# Editing a nanobody against a Eubacteriales helicase

A leucine, set beside a proline in one of the target's loops, was the landmark of this binding site. The target was a helicase from Eubacteriales, possibly a single domain of it, and the binder was a nanobody (VHH). All structures and outcomes here come from a structural model and remain unverified by experiment.

Target sequence: MRGIVIDPGAKPELYRLPDTLQELQRFMGGYAQRCPIDNKFAALFYLPQAGQSLPTRHYNGRWFYGRLCLVGWRNARMTDLPMPLAEELLQKFTPVEVTP

Starting nanobody: QVQLQESGGGLVQSGGSLRLSCAASRNISSLNAVGWYRQAPGNQRELVASIYRSGRTGYVDSVKGRFTISRDIAENTVYLQMNSLNPEDTAVYYCKGILREGDDLLDYWGKGTQVTVSS

Modelled complex:
């Protein structure tokens, strides 16, 4: 499944992600939750228990920690991330945000 | 495998300064990020400061303006300069490295160094 992985201190990168939640959670290293984003055809997956990890990105007024994944989202299911949307999201998450 | 070793801890008077060092067994520019954490007795380990591969840094509010994280790539070492110390800074300080290897995002911890700030 086409998606984006964002690790602490790294630029976002296109990645072939697992297409089941169970396998995605294994890839991410724990229990993952979905955060809606501005575009309804994509979703951000994150680890809610990553508070002892390093900050990865600031988004929509909140800090996310550890490994993040962006996937396509349609009809409450993970899908391939459409390439135009993937290009947009790669640019949006290119800056590494850290809090002073 | 990455090995991290902290040093520079000790006993210091309130208002004093210490510099902690975290020596790495591999090129620190290959790490995604390095963070300093601290743990006081009875508390959870908490992030204090971070430095990312890009050189960007971050701090928690309780240490902003007093602590500075930096690195020396040639020495393979990350530093935490701690100024204006107070007794609430008393803790074991740990460095943590994050490394991406293939599909895996791996964490490496140092063994810690004690910092004690007396009044």
């Amino acid at each position: 499944m086409r998606g984006i992985v964002i690790d602490p201190g790294a630029k976002p990168e296109l990645y072939r992600l697992p297409d089941t939640l169970q396998e995605l959670q294994r890839f991410m290293g724990g229990y993952a939750q979905r955060c809606p984003i501005d575009n309804k055809f994509a979703a951000l997956f994150y680890l809610p228990q990553a508070g002892q990890s390093l900050p990865t990105r600031h988004y929509n007024g909140r800090w996310f920690y550890g490994r993040l994944c962006l996937v396509g989202w349609r009809n409450a299911r993970m899908t391939d991330l459409p390439m135009p949307l993937a290009e947009e999201l790669l640019q949006k998450f290119t800056p590494v945000e850290v809090t002073p | 495998q990455v090995q991290l070793q902290e040093s520079g801890g000790g006993l210091v008077q309130s208002g004093g300064s210490l510099r902690l060092s975290c020596a790495a067994s591999r090129n620190i520019s290959s790490l995604n990020a390095v963070g300093w954490y601290r743990q006081a007795p009875g508390n959870q380990r908490e992030l204090v400061a971070s430095i990312y591969r890009s050189g960007r840094t971050g701090y928690v509010d309780s240490v902003k303006g007093r602590f500075t994280i930096s690195r020396d790539i040639a020495e393979n070492t990350v530093y935490l300069q701690m100024n204006s110390l107070n007794p609430e800074d008393t803790a074991v300080y740990y460095c943590k490295g994050i490394l991406r290897e293939g599909d895996d995002l791996l964490d490496y911890w140092g063994k810690g160094t004690q910092v004690t700030v007396s009044s």

Numbering runs sequentially along each chain, with no antibody scheme. At the start, the binder's framework L47 and CDR3 I98 lay against that leucine, target L54, while binder Y37 and K96 hydrogen-bonded to the backbone of target Q52. Binder R100 formed salt bridges with target D7 and E13. Each trial edited the parent, meaning the best design so far, and was compared with it.

## Trial 1: Y52F

Y52F, in CDR2, was predicted to be tolerated, and the parent stayed. The tyrosine had touched target P8, G9, P55 and V98 and hydrogen-bonded to the P55 backbone. Phenylalanine kept only the G9 and P55 contacts, which suggests that the ring mattered more than its hydroxyl.

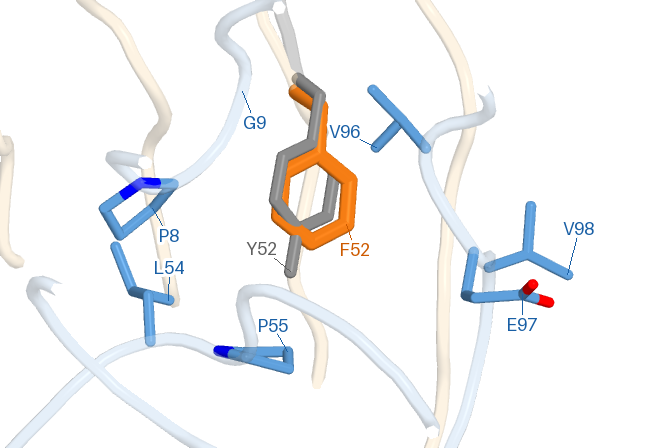
Y52F near target P8, G9, P55 and V98, with the old side chain gray, the new one orange and target residues blue. Dashes in these pictures mark polar contacts in a single prediction; the text follows the consensus of the predictions, so the two can differ.

## Trial 2: I98N

With I98N, in CDR3, predicted affinity fell sharply. Asparagine still reached target L54, but the binder lost the N32 hydrogen bond to the target P8 backbone and the Y52 contact with target P55. A polar amide was probably a poor substitute for a hydrocarbon side chain against leucine.

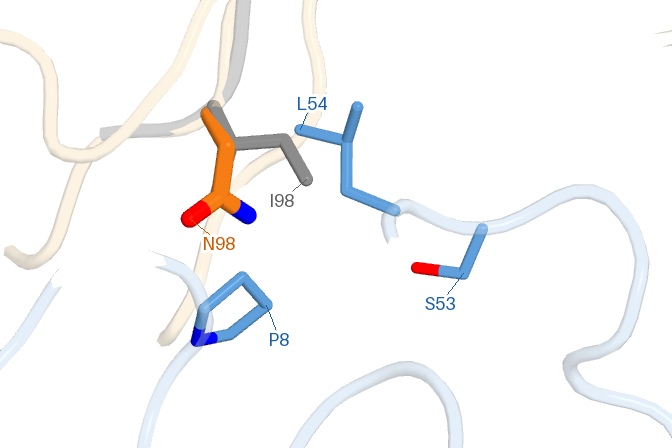
I98N with target P8, S53 and L54.

## Trial 3: Y52K

Y52K was predicted to be severely damaging. The model could not place this variant reliably, so its contacts could not be read. A flexible, charged lysine presumably could not replace the flat ring that had covered target G9 and P55.

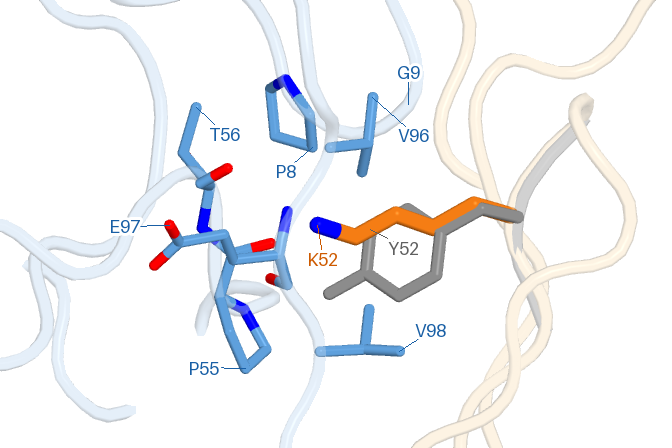
Y52K laid onto the parent's pose, near target P8, G9, P55 and V98.

## Trial 4: D103Y

The predicted effect of D103Y, in CDR3, was strongly negative. The aspartate had hydrogen-bonded to target Y15 and touched target F27. Tyrosine rested against Y15 and kept the backbone hydrogen bond to target R67, but neither it nor binder R100 hydrogen-bonded to Y15 any longer. Ring contact apparently could not replace that polar pairing.

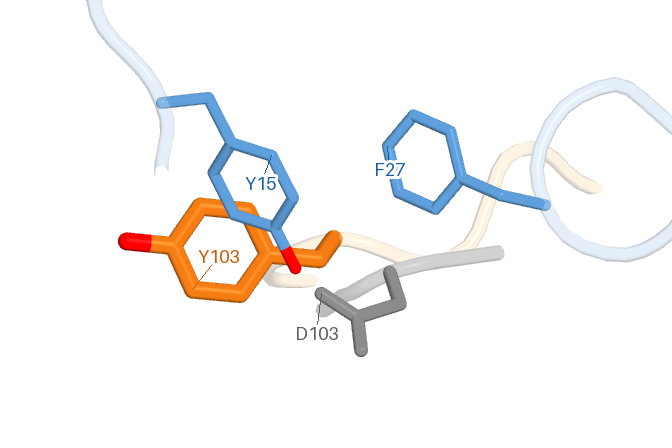
D103Y with target Y15 and F27.

## Trial 5: D103L

D103L was predicted to destabilize the complex greatly. Leucine also kept the backbone link to target R67, touched target Y15 without bonding to it, and lost target F27. Together, the substitutions at this position suggested a need for a compact hydrogen-bond acceptor. The aspartate's negative charge may also have suited the nearby R67.

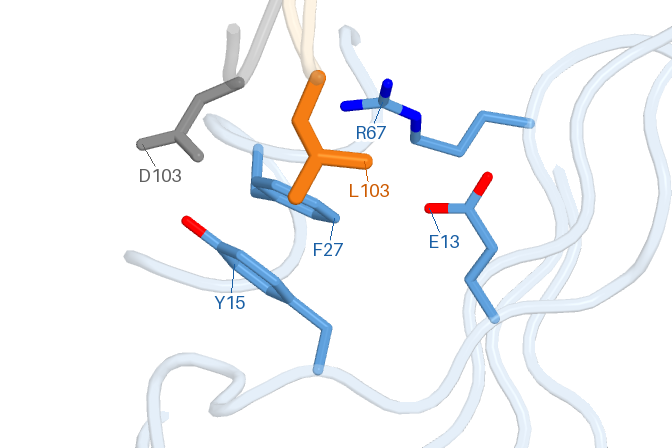
D103L with target E13, Y15, F27 and R67.

## Trial 6: L105I

Predicted affinity dropped steeply with L105I, in CDR3. The leucine had lain against target D7 and R67, whereas the variant had no dependable placement. Isoleucine is equally large and similarly hydrophobic but branches nearer the backbone, so shape may have been decisive, although there were no contacts to confirm this.

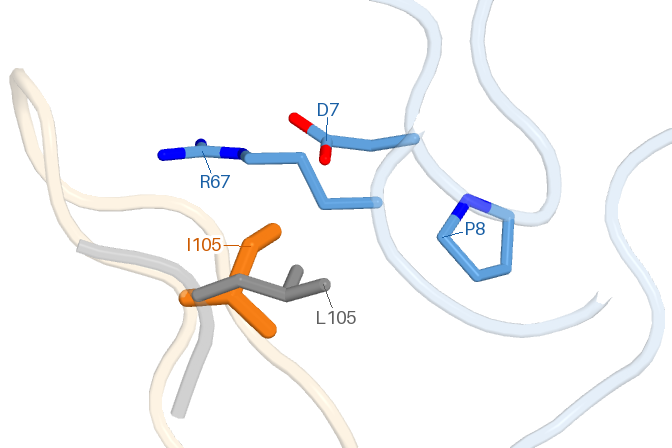
L105I with target D7, P8 and R67.

## Trial 7: S50W

S50W, in CDR2, was predicted to stabilize the complex, and it became the parent. Serine had only grazed target L54, while tryptophan reached target P55 and W63. Binder Y37 also gained contact with target L54, although binder Y52 let go of target P8 and V98. The broad indole ring probably filled empty space against a proline and an aromatic residue, both good partners for it.

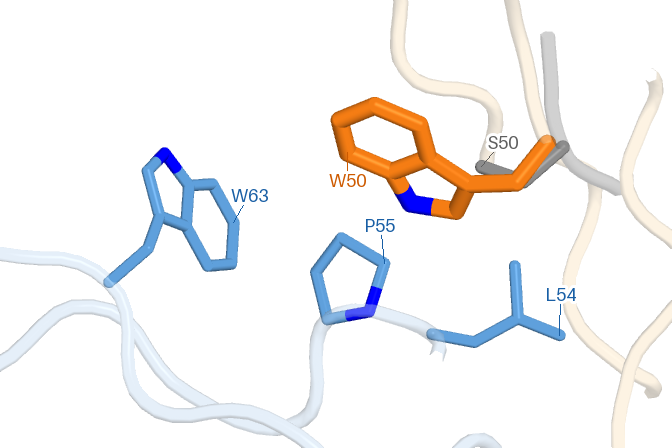
S50W with target L54, P55 and W63.

## Trial 8: N32T

For N32T, in CDR1, the predicted effect was negative. Threonine preserved the asparagine's hydrogen bond to the target P8 backbone. Binder Y52 and I98 gained contact with P8, while binder L105 lost the contact it had there in the parent. These exchanges did not clearly explain the decline, but keeping the hydrogen bond was evidently not enough.

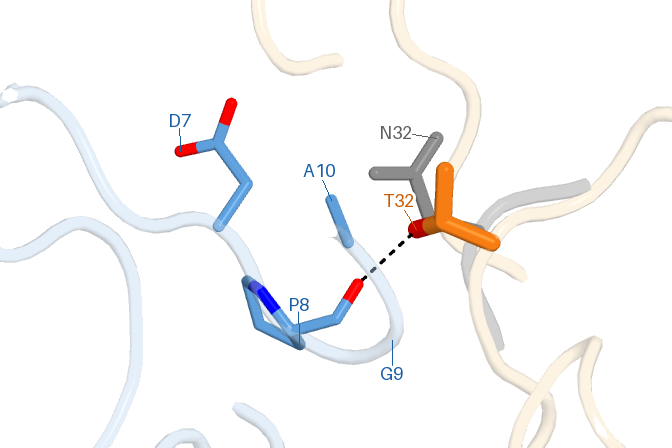
N32T beside target D7, P8, G9 and A10.

## Trial 9: G35A

G35A, in CDR1, left predicted affinity essentially unchanged and was not carried forward. Glycine had scarcely reached target L54, and the added methyl group made contact. Binder L47 and W50 also met L54, but binder Y37 lost both that residue and its hydrogen bond to the target S53 backbone. Gains and losses seem to have balanced.

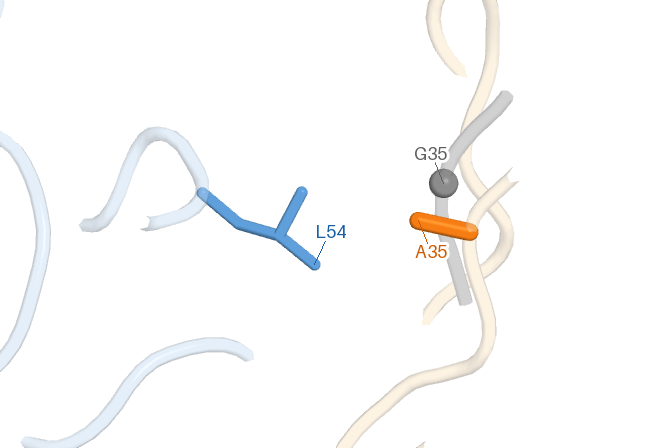
G35A with target L54.

## Trial 10: N32M

N32M was predicted to be damaging. Methionine touched target A10 but gave up the hydrogen bond to the target P8 backbone. As with threonine, binder L105 lost P8 while binder Y52 gained it. Asparagine may have offered both the right polar group and a shape that let its neighbors settle around this loop.

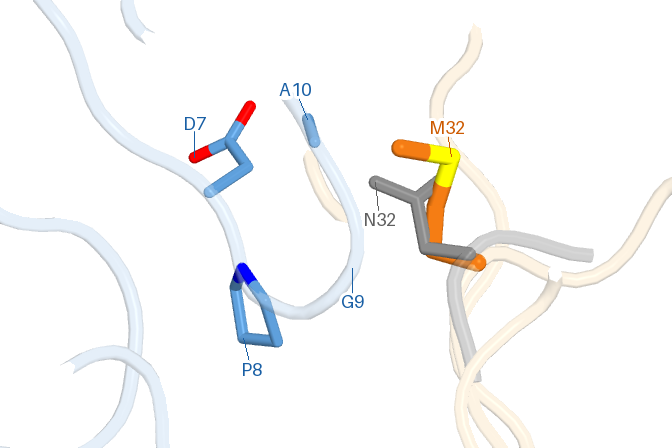
N32M beside target D7, P8, G9 and A10.

## Trial 11: W50M

W50M brought a large fall in predicted affinity. Methionine kept target P55 and reached target T99, but lost target W63, and binder Y52 no longer lay against P55. Hydrophobicity alone thus seemed insufficient, since a narrow, flexible chain lacks the broad face of tryptophan.

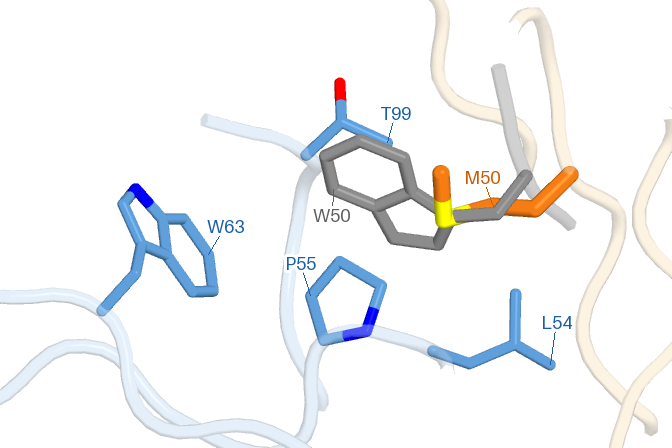
W50M with target L54, P55, W63 and T99.

## Trial 12: L105D

L105D was predicted to be highly damaging, and the model found no trustworthy arrangement of the complex. The parent's leucine had touched target D7, P8 and R67. Aspartate would remove that nonpolar surface and put a negative charge near D7. Given the isoleucine result as well, this spot appeared to favor leucine's particular shape, despite its charged neighbors.

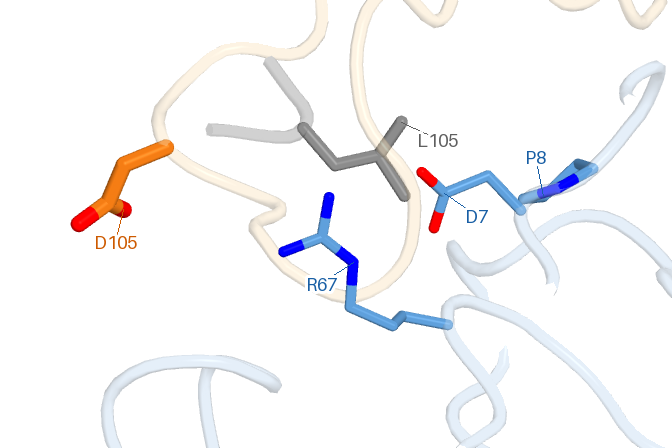
L105D laid onto the parent's pose, with target D7, P8 and R67.

## Trial 13: G35L

The predicted effect of G35L was heavily negative. Leucine contacted target L54, which glycine had hardly touched, and binder W50 and Y52 met L54 too. Binder Y37 lost target S53 and L54, but it had also done so with the tolerated alanine, so those losses did not explain the difference. Most likely there was room for a methyl group and little more.

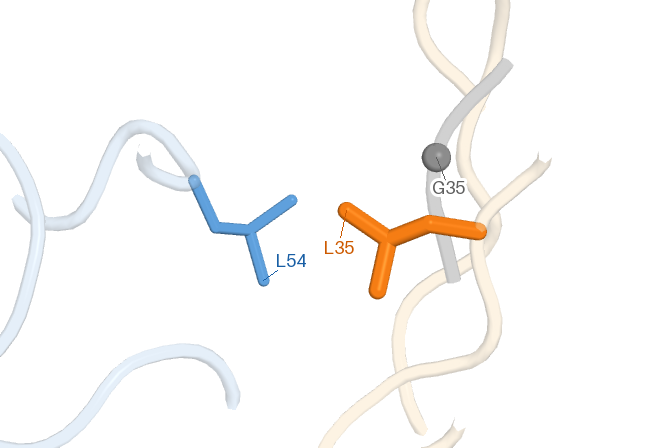
G35L with target L54.

## Trial 14: Y52W

Y52W was predicted to be advantageous, making S50W+Y52W the parent. Tryptophan kept the tyrosine's contacts with target G9 and P55, including the hydrogen bond to the P55 backbone, and added target W63 and V96. The larger ring probably extended the nonpolar patch shared with binder W50. Binder D103 lost target F27, hinting that this contact was not the main reason to keep the aspartate.

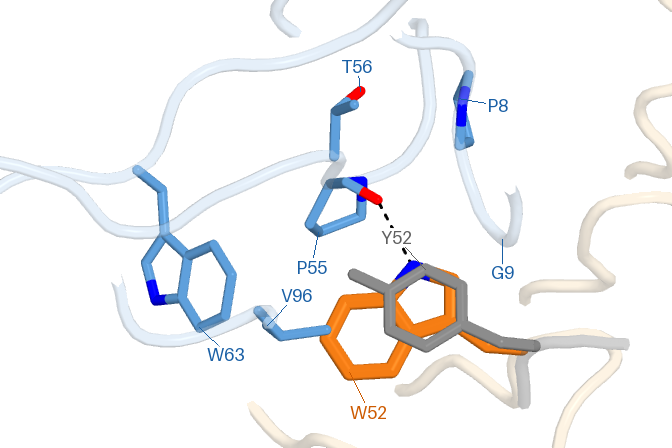
Y52W with target G9, P55, W63 and V96 among its neighbors.

## Trial 15: W50S

W50S, which restored the original serine, was predicted to destabilize the complex severely. The tryptophan had covered target P55 and W63, whereas serine only brushed target L54, P55 and V98. Binder W52 also stopped lying against P55 and W63, meeting target E97 and V98 instead. W50 therefore seemed both to supply contact itself and to hold W52 in place.

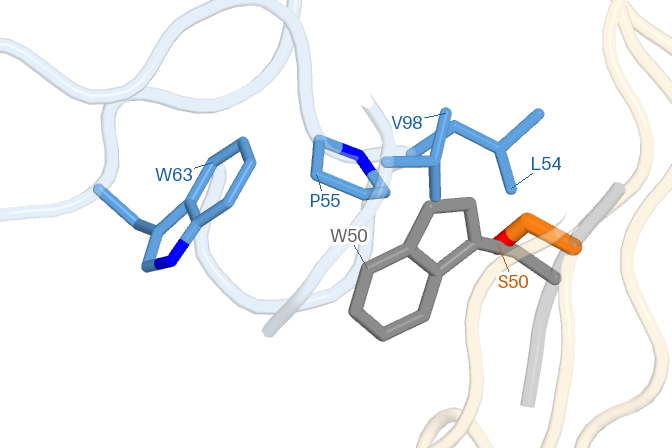
W50S with target L54, P55, W63 and V98.

## Trial 16: G102V

With G102V, in CDR3, predicted affinity fell a long way. Glycine had been just within reach of target Y15, while valine lay against it and made a backbone hydrogen bond to target R67. However, the binder shifted on the target, its W50 losing target W63 and its W52 losing the hydrogen bond to target P55. The added bulk probably displaced the binder, spoiling the fit at CDR2.

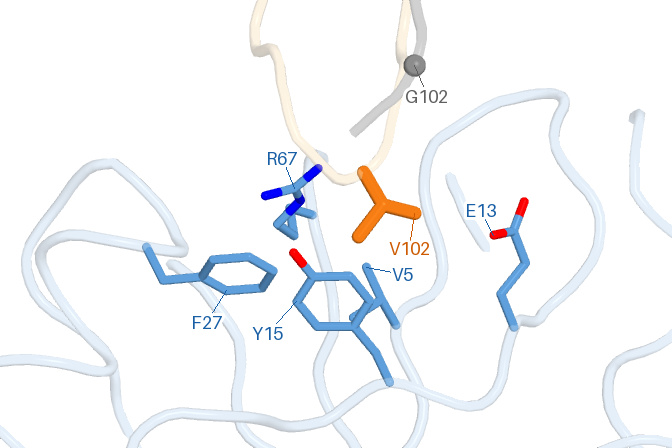
G102V with the old binder laid onto the new pose, near target E13, Y15, F27 and R67.

## Trial 17: D104T

D104T, in CDR3, was predicted to be neutral, so the parent was retained. Both aspartate and threonine made only marginal contact with target R67, and nothing else changed at the interface. Unlike its neighbor D103, this aspartate appeared to contribute little.

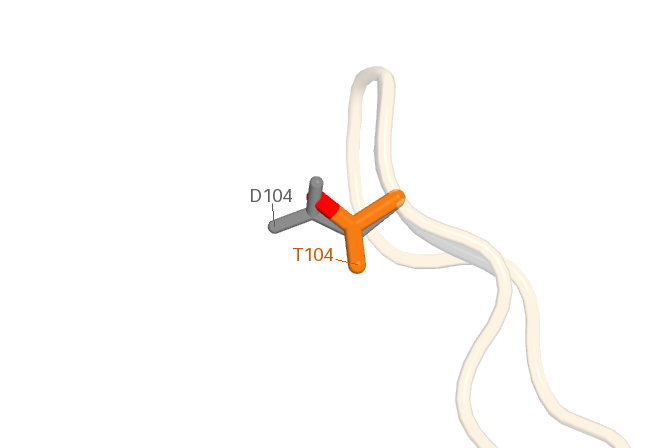
D104T, with no target residue close enough to be drawn.

## Trial 18: I98W

I98W was predicted to be very damaging. Tryptophan still touched target L54, but binder Y37 lost L54, binder W50 lost target W63, and the hydrogen bond from binder N32 to target P8 disappeared. New CDR2 contacts with target E97 and P100 did not compensate. With asparagine also disfavored, the position seemed to need a nonpolar side chain of moderate size.

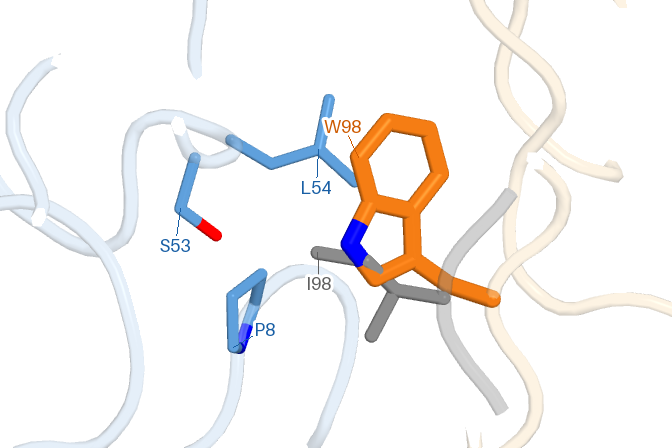
I98W with target P8, S53 and L54.

## The resulting design

The best design overall was S50W+Y52W. Its predicted affinity was far above that of the starting nanobody, and its interface was modelled with confidence.

Final nanobody: QVQLQESGGGLVQSGGSLRLSCAASRNISSLNAVGWYRQAPGNQRELVAWIWRSGRTGYVDSVKGRFTISRDIAENTVYLQMNSLNPEDTAVYYCKGILREGDDLLDYWGKGTQVTVSS

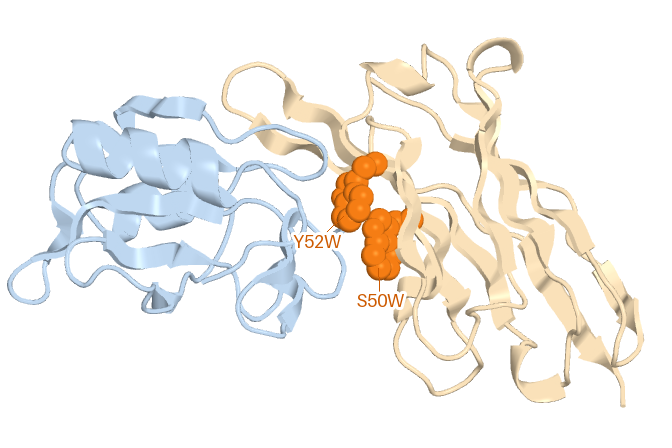
The whole final complex, with the target pale blue, the binder pale orange and the side chains that differ from the start as orange spheres.

## What this target wants from a binder

The predictions favored large aromatic side chains at binder positions 50 and 52, covering target P55 and W63. Tryptophan did best at both, and W52 appeared to depend on W50. Methionine or serine at 50 and lysine at 52 were strongly disfavored.

Around target L54, the predictions favored a close fit without extra bulk: isoleucine at binder 98, and glycine or alanine at binder 35. Elsewhere they preferred binder N32 bonding to the target P8 backbone, D103 bonding to target Y15, L105 against target D7, P8 and R67, and glycine at 102. Binder position 104 accepted threonine.

The salt bridges from binder R100 to target D7 and E13 persisted in the final model, as did the hydrogen bonds from binder Y37 and K96 to the target Q52 backbone, but none of these binder residues was tested by an edit.

The predictions argued against enlarging binder positions 35, 98 and 102 with bulky side chains, trading the polar groups at 32 and 103 for hydrophobic contact, or assuming that isoleucine can stand in for leucine at 105.